The target is a bacterial response regulatory domain-containing protein.

Target sequence: MDAVVFTKSRQEYGMLSGILADESPGMRVSQGSMDGHYHLEHKYDIVVVGVDGAQGMELVCAYRERFGDALVIWITDDPYFAGVAIRTHIFDFIVRPLAESRFRETVRKLMAGKTDSWQRMPACWRGMEIDCL

Starting nanobody, numbered sequentially: QVQLVESGGGLVQAGGTLKLSCAASGSIASLVLVAWYRQAPGKQRELVASISRSGYTHYADSVKGRFTISKDNAENTLYLRMNSLKPEDTAVYYCKALRVTYRELLSYWGQGTQVTVSS

Predicted structure:
């Protein structure tokens, strides 16, 4: 099982990759390139997008388009992307600030084969105006 | 390669309306995302609106309710209808397209069209 992590912070990469490795024995974790040349040849089982703003949204949309069965975890500073998260059927959507325990919970649910954790919340959560499924 | 050409910019009074067009040299039906960005002097380029391949739209909070993004797959054209324009909407507006291949994510940008909103 392999994962890729996209983040601008070396500290955040260390934390996210460490949690992935701790919770998933034998997981290979790679750091995604941030130079705007995203390589889509390799299928990752888990994609962590810790990139704020439109760049993060674009990457999520691209991976879900290319790999419809990839498990995407999206960490962003912008709660208004929740509608995109719902429409792209990602595994979990986390608005910053990010707590280690929150990410660890997500990884544990993912490794247990649980349904997407955020899909238990209505599409209207946090007062956002998005369609409820 | 996709070439993008914006048009429809200009000078308009506050409260006015403009419609921007972005003509693509190739099919936009297969693109994962097409979008409008803008860049005001001294500011970073920011997302204004996007529309996915399936037609799902997303708007920046600052333009929601005033701007409408649309596309015409048959004419390979992306549109931005801008109502209730404000001086802070003054910027160069850029069209962007995202193509997903089996190997990579490719980005294409237009050259931009100037929108100026006077008070």
């Amino acid at each position: 099982m392999d994962a890729v992590v996209f983040t601008k912070s070396r500290q955040e990469y260390g934390m996210l990759s460490g949690i992935l490795a701790d919770e998933s024995p034998g997981m290979r974790v790679s750091q995604g390139s941030m130079d705007g040349h995203y390589h889509l040849e390799h299928k990752y089982d888990i994609v962590v997008v810790g990139v704020d703003g439109a760049q993060g949204m674009e990457l999520v949309c691209a991976y879900r388009e290319r790999f419809g069965d990839a498990l995407v975890i999206w960490i962003t500073d912008d709660p208004y992307f929740a509608g995109v998260a719902i429409r792209t059927h990602i595994f979990d959507f986390i608005v910053r600030p990010l707590a280690e325990s929150r990410f660890r919970e997500t990884v544990r649910k993912l490794m247990a084969g649980k349904t997407d954790s955020w899909q238990r919340m209505p599409a209207c959560w946090r007062g956002m105006e998005i369609d409820c499924l | 390669q996709v070439q993008l050409v914006e048009s429809g910019g200009g000078l308009v009074q506050a409260g006015g309306t403009l419609k921007l067009s972005c003509a693509a040299s190739g099919s936009i039906a297969s693109l994962v995302l097409v979008a409008w960005y803008r860049q005001a002097p001294g500011k970073q380029r920011e997302l204004v609106a996007s529309i996915s391949r399936s037609g799902y739209t997303h708007y920046a909070d600052s333009v929601k309710g005033r701007f409408t993004i649309s596309k015409d797959n048959a004419e390979n054209t992306l549109y931005l209808r801008m109502n209730s324009l404000k001086p802070e909407d003054t910027a160069v507006y850029y069209c962007k397209a995202l193509r997903v291949t089996y190997r990579e994510l490719l980005s294409y940008w237009g050259q931009g069209t100037q929108v100026t909103v006077s008070s």

All structures and binding outcomes here are computer predictions, not measurements.

## Round 1

Problem: The binder's Tyr56 touches the target's Gly83, Val84 and Arg87; His58 meets Tyr80, Phe81 and Val84; and Val100 meets Ala62, Glu65 and Arg66. Hypothetically, would Tyr56Phe/His58Asn/Val100Glu make binding worse or better?

Solution: Far worse, the model predicts, and it cannot place the binder reliably. Losing a ring at 58 or putting an acid near the target's Glu65 could be responsible.

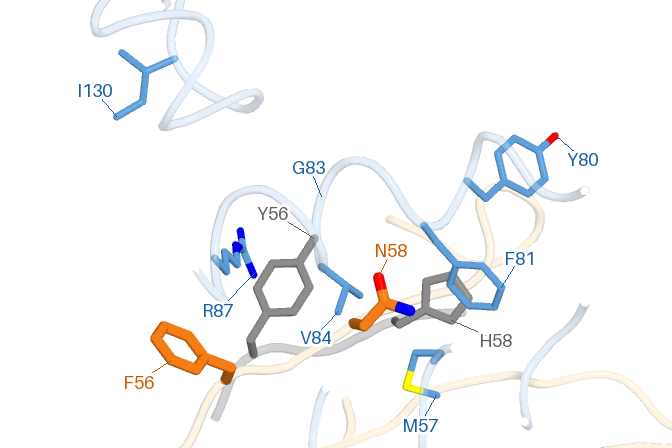
Tyr56Phe/His58Asn near the target's Tyr80, Val84 and Arg87, with old side chains gray, new ones orange and target residues blue. These views use one predicted model apiece and draw its polar contacts as dashes; the text counts only contacts that most of the models share.

## Round 2

Problem: Besides Val100, this round involves the binder's Thr101, which grazes the target's Leu40 and Arg66, and Arg103, which salt-bridges Glu41 and hydrogen-bonds backbone to backbone with Leu40. Is Val100Ile/Thr101Ile/Arg103Gly worth synthesizing for tighter binding?

Solution: Probably not; predicted binding looks unchanged, so the start remains the running best. Gly103 loses the salt bridge but keeps the backbone bond, which needs no side chain.

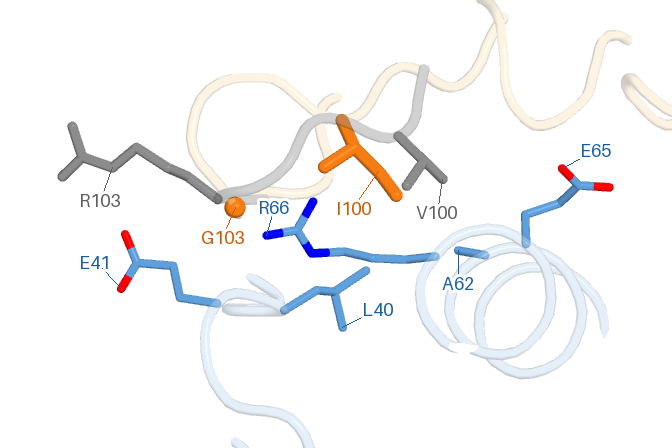
Val100Ile/Arg103Gly beside the target's Leu40, Glu41 and Arg66.

## Round 3

Problem: The binder's Tyr56 and His58 flank the target's Val84, while Tyr102 makes a backbone hydrogen bond to Arg66. Could Tyr56Phe/His58Phe/Tyr102Arg cost the binder some grip?

Solution: No, the predicted grip tightens, making this the running best. Both phenylalanines keep the old contacts, and Phe58 adds the target's Met57. Nonpolar rings plausibly suit this greasy patch, though no change is tested alone. Arg102 keeps the backbone bond despite bringing like charges together.

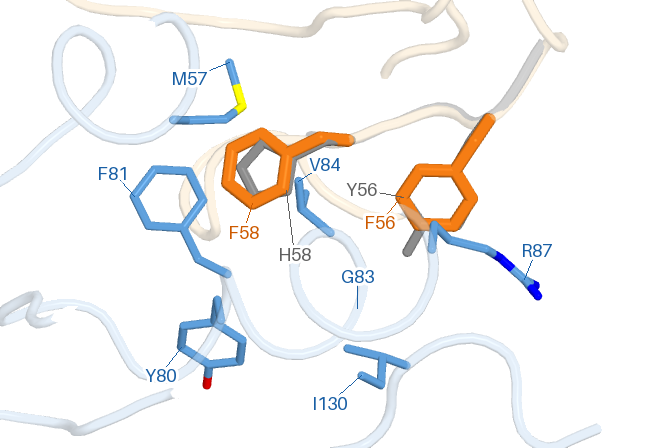
Tyr56Phe/His58Phe against the target's Met57, Tyr80, Phe81 and Val84.

## Round 4

Problem: The binder's Phe58 fills that patch, Thr101 lies at the interface's edge, and Leu105 touches the target's Ala62 and Tyr38, bonding to the latter's backbone. Would Phe58Tyr/Thr101Val/Leu105Met weaken or strengthen binding?

Solution: Predicted binding is far weaker, with no dependable pose. Burying a hydroxyl at 58 may be costly, but the more flexible Met105 is also a suspect.

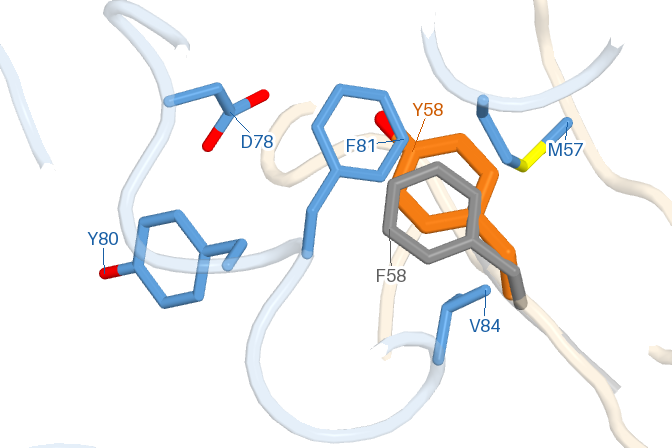
Phe58Tyr, laid onto the earlier design's pose, near the target's Met57, Tyr80 and Phe81.

## Round 5

Problem: The binder's Phe58 and Val100 both nestle against target helices, around Phe81 and Ala62 respectively. Is Phe58Trp/Val100Tyr worth making?

Solution: No, it probably binds far worse, and the model settles on no convincing arrangement. Either larger ring may overfill its site.

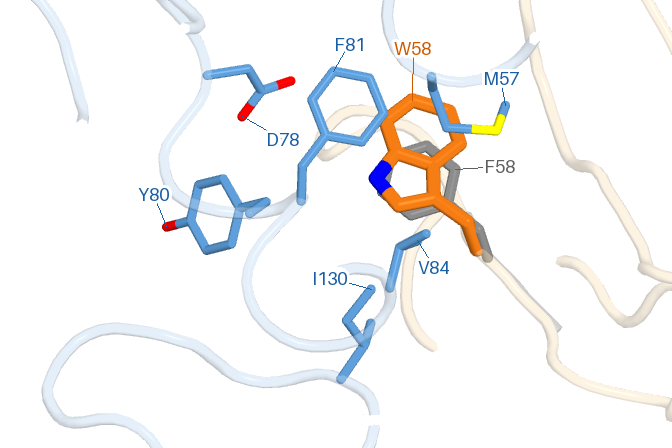
Phe58Trp near the target's Met57, Tyr80, Phe81 and Val84.

## Round 6

Problem: The binder's Arg53, in CDR2, salt-bridges the target's Glu65, while Glu104, in CDR3, only brushes Tyr38 and Leu40. Could Arg53Lys/Glu104Asp loosen the grip?

Solution: No, the modelled grip tightens, and both changes join the running best. Lys53 keeps the bridge, Asp104 hydrogen-bonds to the target's His39, and Val100 now reaches Leu40. The shorter acid may fit this target loop better, though Lys53 could share the credit.

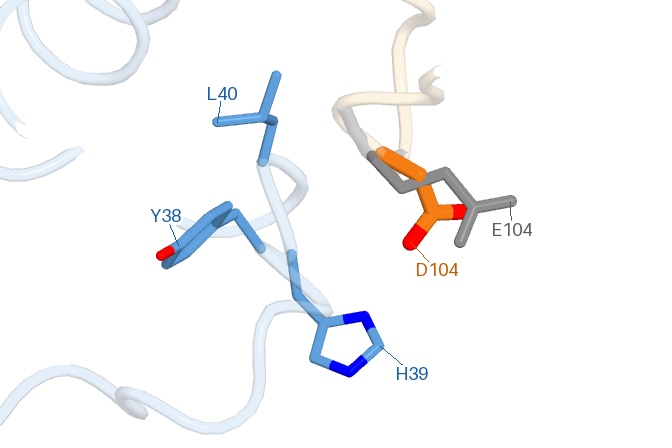
Glu104Asp beside the target's Tyr38, His39 and Leu40.

## Round 7

Problem: The binder's Arg99 has no lasting target contact, whereas Arg103 pairs with the target's Glu41. Would Arg99Glu/Arg103Gly make binding worse or better?

Solution: Worse, by prediction. The Glu41 bridge goes, as do the Asp104 bond to His39 and the Val100 contact with Leu40. Glu99 gains no partner; making the loop more negative near an acidic surface may hurt.

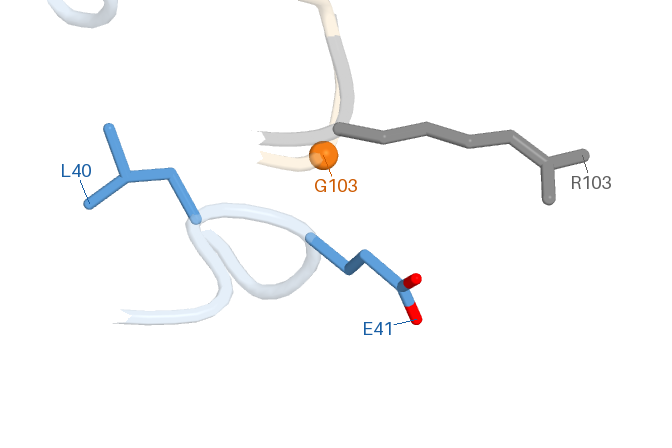
Arg103Gly beside the target's Leu40 and Glu41.

## Round 8

Problem: The binder's Val100 and Arg103 both contact the target's Leu40, while Ser107 touches nothing consistently. Does Val100Ile/Arg103Gly/Ser107Gly merit synthesis?

Solution: Probably not; computed binding is about the same. Ile100 keeps the target's Leu40 and Arg66 but leaves Ala62 and Glu65, and contacts elsewhere reshuffle. The Glu41 bridge again appears dispensable.

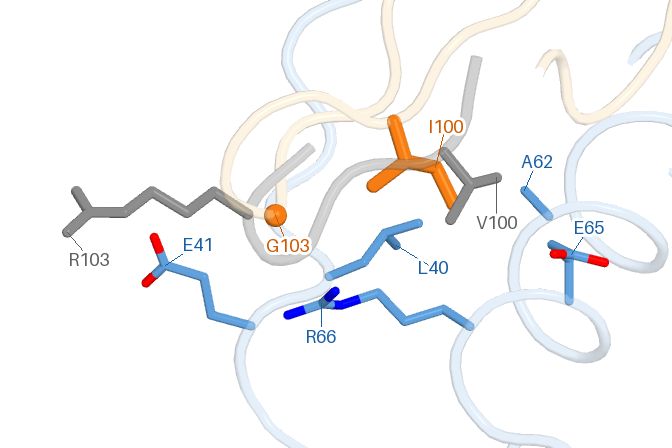
Val100Ile/Arg103Gly near the target's Leu40, Glu41 and Arg66.

## Round 9

Problem: The binder's Phe56 rests on the target's Val84 and Arg87, and Arg103 bridges to Glu41. Could Phe56Tyr/Arg103Gly cost some grip?

Solution: Yes, the predicted grip loosens sharply. Tyr56 loses Val84, and the binder's Asp104 and Leu105 lose their hydrogen bonds to His39 and Tyr38. Gly103 is tolerated elsewhere, so suspicion falls on the hydroxyl or the combination, although tyrosine does reach Val84 in the starting design.

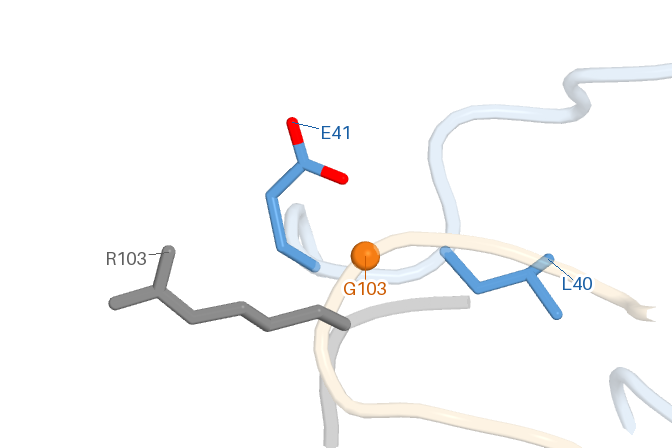
Arg103Gly with the target's Leu40 and Glu41.

## Round 10

Problem: The binder's Ser52 has no regular partner, and Val100 sits among the target's Leu40, Ala62, Glu65 and Arg66. Would Ser52Gln/Val100Ile help or harm binding?

Solution: Neither, the model suggests. Ile100 keeps all those neighbors and Gln52 reaches the target's Cys61. Met57 trades the binder's Leu47 and Phe58 for Leu33, so gains and losses may cancel.

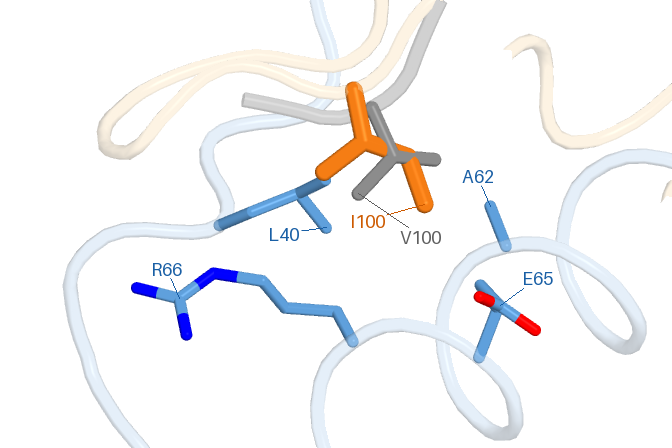
Val100Ile among the target's Leu40, Ala62, Glu65 and Arg66.

## Round 11

Problem: The binder's Lys53, Asp104 and Leu105 hold the target's Glu65, His39 and Tyr38, respectively. Is Lys53His/Asp104Ser/Leu105Ile worth synthesizing?

Solution: No, it is expected to bind far worse. Ile105 keeps the backbone bond, but the shorter, mostly neutral His53 loses Glu65, and Ser104 merely skims the target loop. Those lost polar links likely contribute.

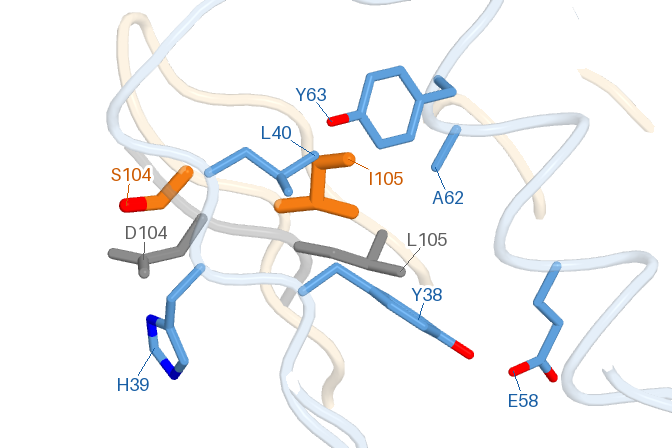
Asp104Ser/Leu105Ile along the target's Tyr38, His39 and Leu40.

## Round 12

Problem: The binder's Thr101 lightly touches the target's Leu40 and Arg66, while Arg103 engages Leu40 and Glu41. Could Thr101Leu/Arg103Gly weaken the hold?

Solution: No, the predicted hold stays about as before, so nothing is carried forward. Leu101 finds no stable contact, and Gly103 retains the Leu40 backbone bond. Neither original side chain seems essential.

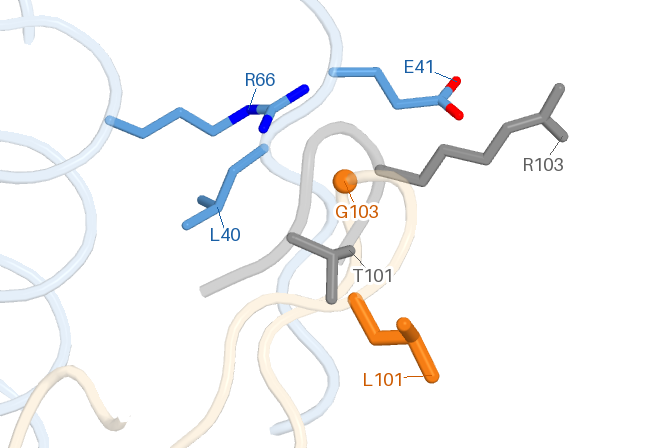
Thr101Leu/Arg103Gly near the target's Leu40, Glu41 and Arg66.

## Round 13

Problem: The binder's Thr101 and Arg102 border the target's Arg66, and Leu105 leans on Tyr38 and Ala62. Would Thr101Lys/Arg102Met/Leu105Asp make binding worse or better?

Solution: Far worse in the prediction, which yields no trustworthy complex. Asp105 would put a charge at a nonpolar contact near the target's Glu58, a plausible but unisolated cause.

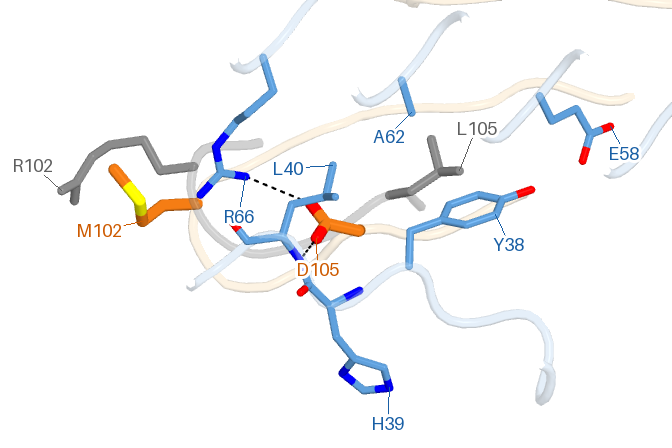
Arg102Met/Leu105Asp near the target's Tyr38, Glu58, Ala62 and Arg66.

## Round 14

Problem: The binder's Leu33, in CDR1, just reaches the target's Met57 and Glu58, while Val100 lies against Ala62 and its neighbors. Is Leu33Phe/Val100Ile worth making?

Solution: No, it probably binds far worse. Phe33 presses on Met57 and Glu58, but the binder's hydrogen bonds to His39 and Tyr38 vanish. Since Ile100 is tolerated elsewhere, the bulky ring may be levering CDR3 away.

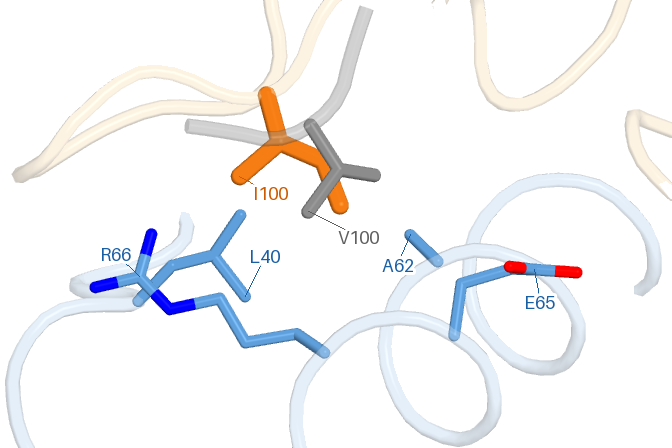
Val100Ile beside the target's Leu40, Ala62, Glu65 and Arg66.

## Round 15

Problem: The binder's Phe56 covers the target's Val84 and Arg87, and Arg103 pairs with Glu41. Could Phe56Leu/Arg103Glu loosen the grip?

Solution: Yes, the modelled grip loosens. Leu56 keeps both contacts, but Glu103 loses the bridge, Asp104 switches from the target's His39 to His37, and Leu105 loses its Tyr38 bond. Repulsion from Glu41 may shift the loop.

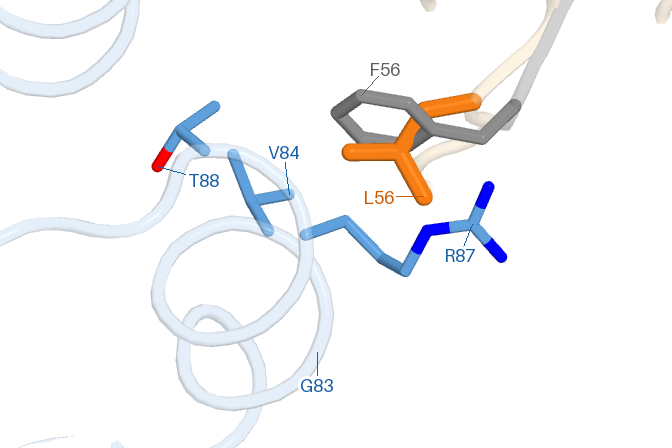
Phe56Leu beside the target's Val84 and Arg87.

## What the predictions favor

The best design comes from round 6 and carries Arg53Lys/Tyr56Phe/His58Phe/Tyr102Arg/Glu104Asp. It is predicted to bind better than the start, with moderate confidence in its interface.

Final sequence: QVQLVESGGGLVQAGGTLKLSCAASGSIASLVLVAWYRQAPGKQRELVASISKSGFTFYADSVKGRFTISKDNAENTLYLRMNSLKPEDTAVYYCKALRVTRRDLLSYWGQGTQVTVSS

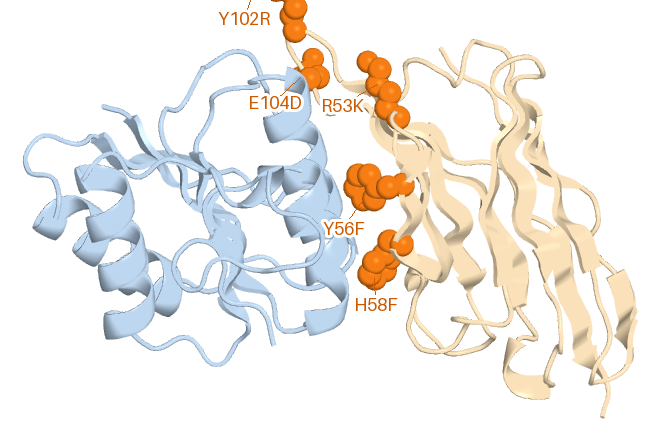
The final complex, with the target pale blue, the binder pale orange and changed side chains as orange spheres.

The predictions favor phenylalanines at binder positions 56 and 58 for the target's patch around Met57, Phe81 and Val84, and positive charge at 53 facing Glu65. The binder's Tyr37 and Lys96, never varied, hold the target's Glu58.

In CDR3, they favor valine or isoleucine at 100, aspartate at 104 for the target's His39, and leucine at 105, with backbone bonds from 103 and 105 to Leu40 and Tyr38. Position 103 can often spare its side chain. Judging from combined changes, avoid extra bulk at 33, polar or oversized residues at 58, a large ring at 100, and acids at 99, 100, 103 or 105.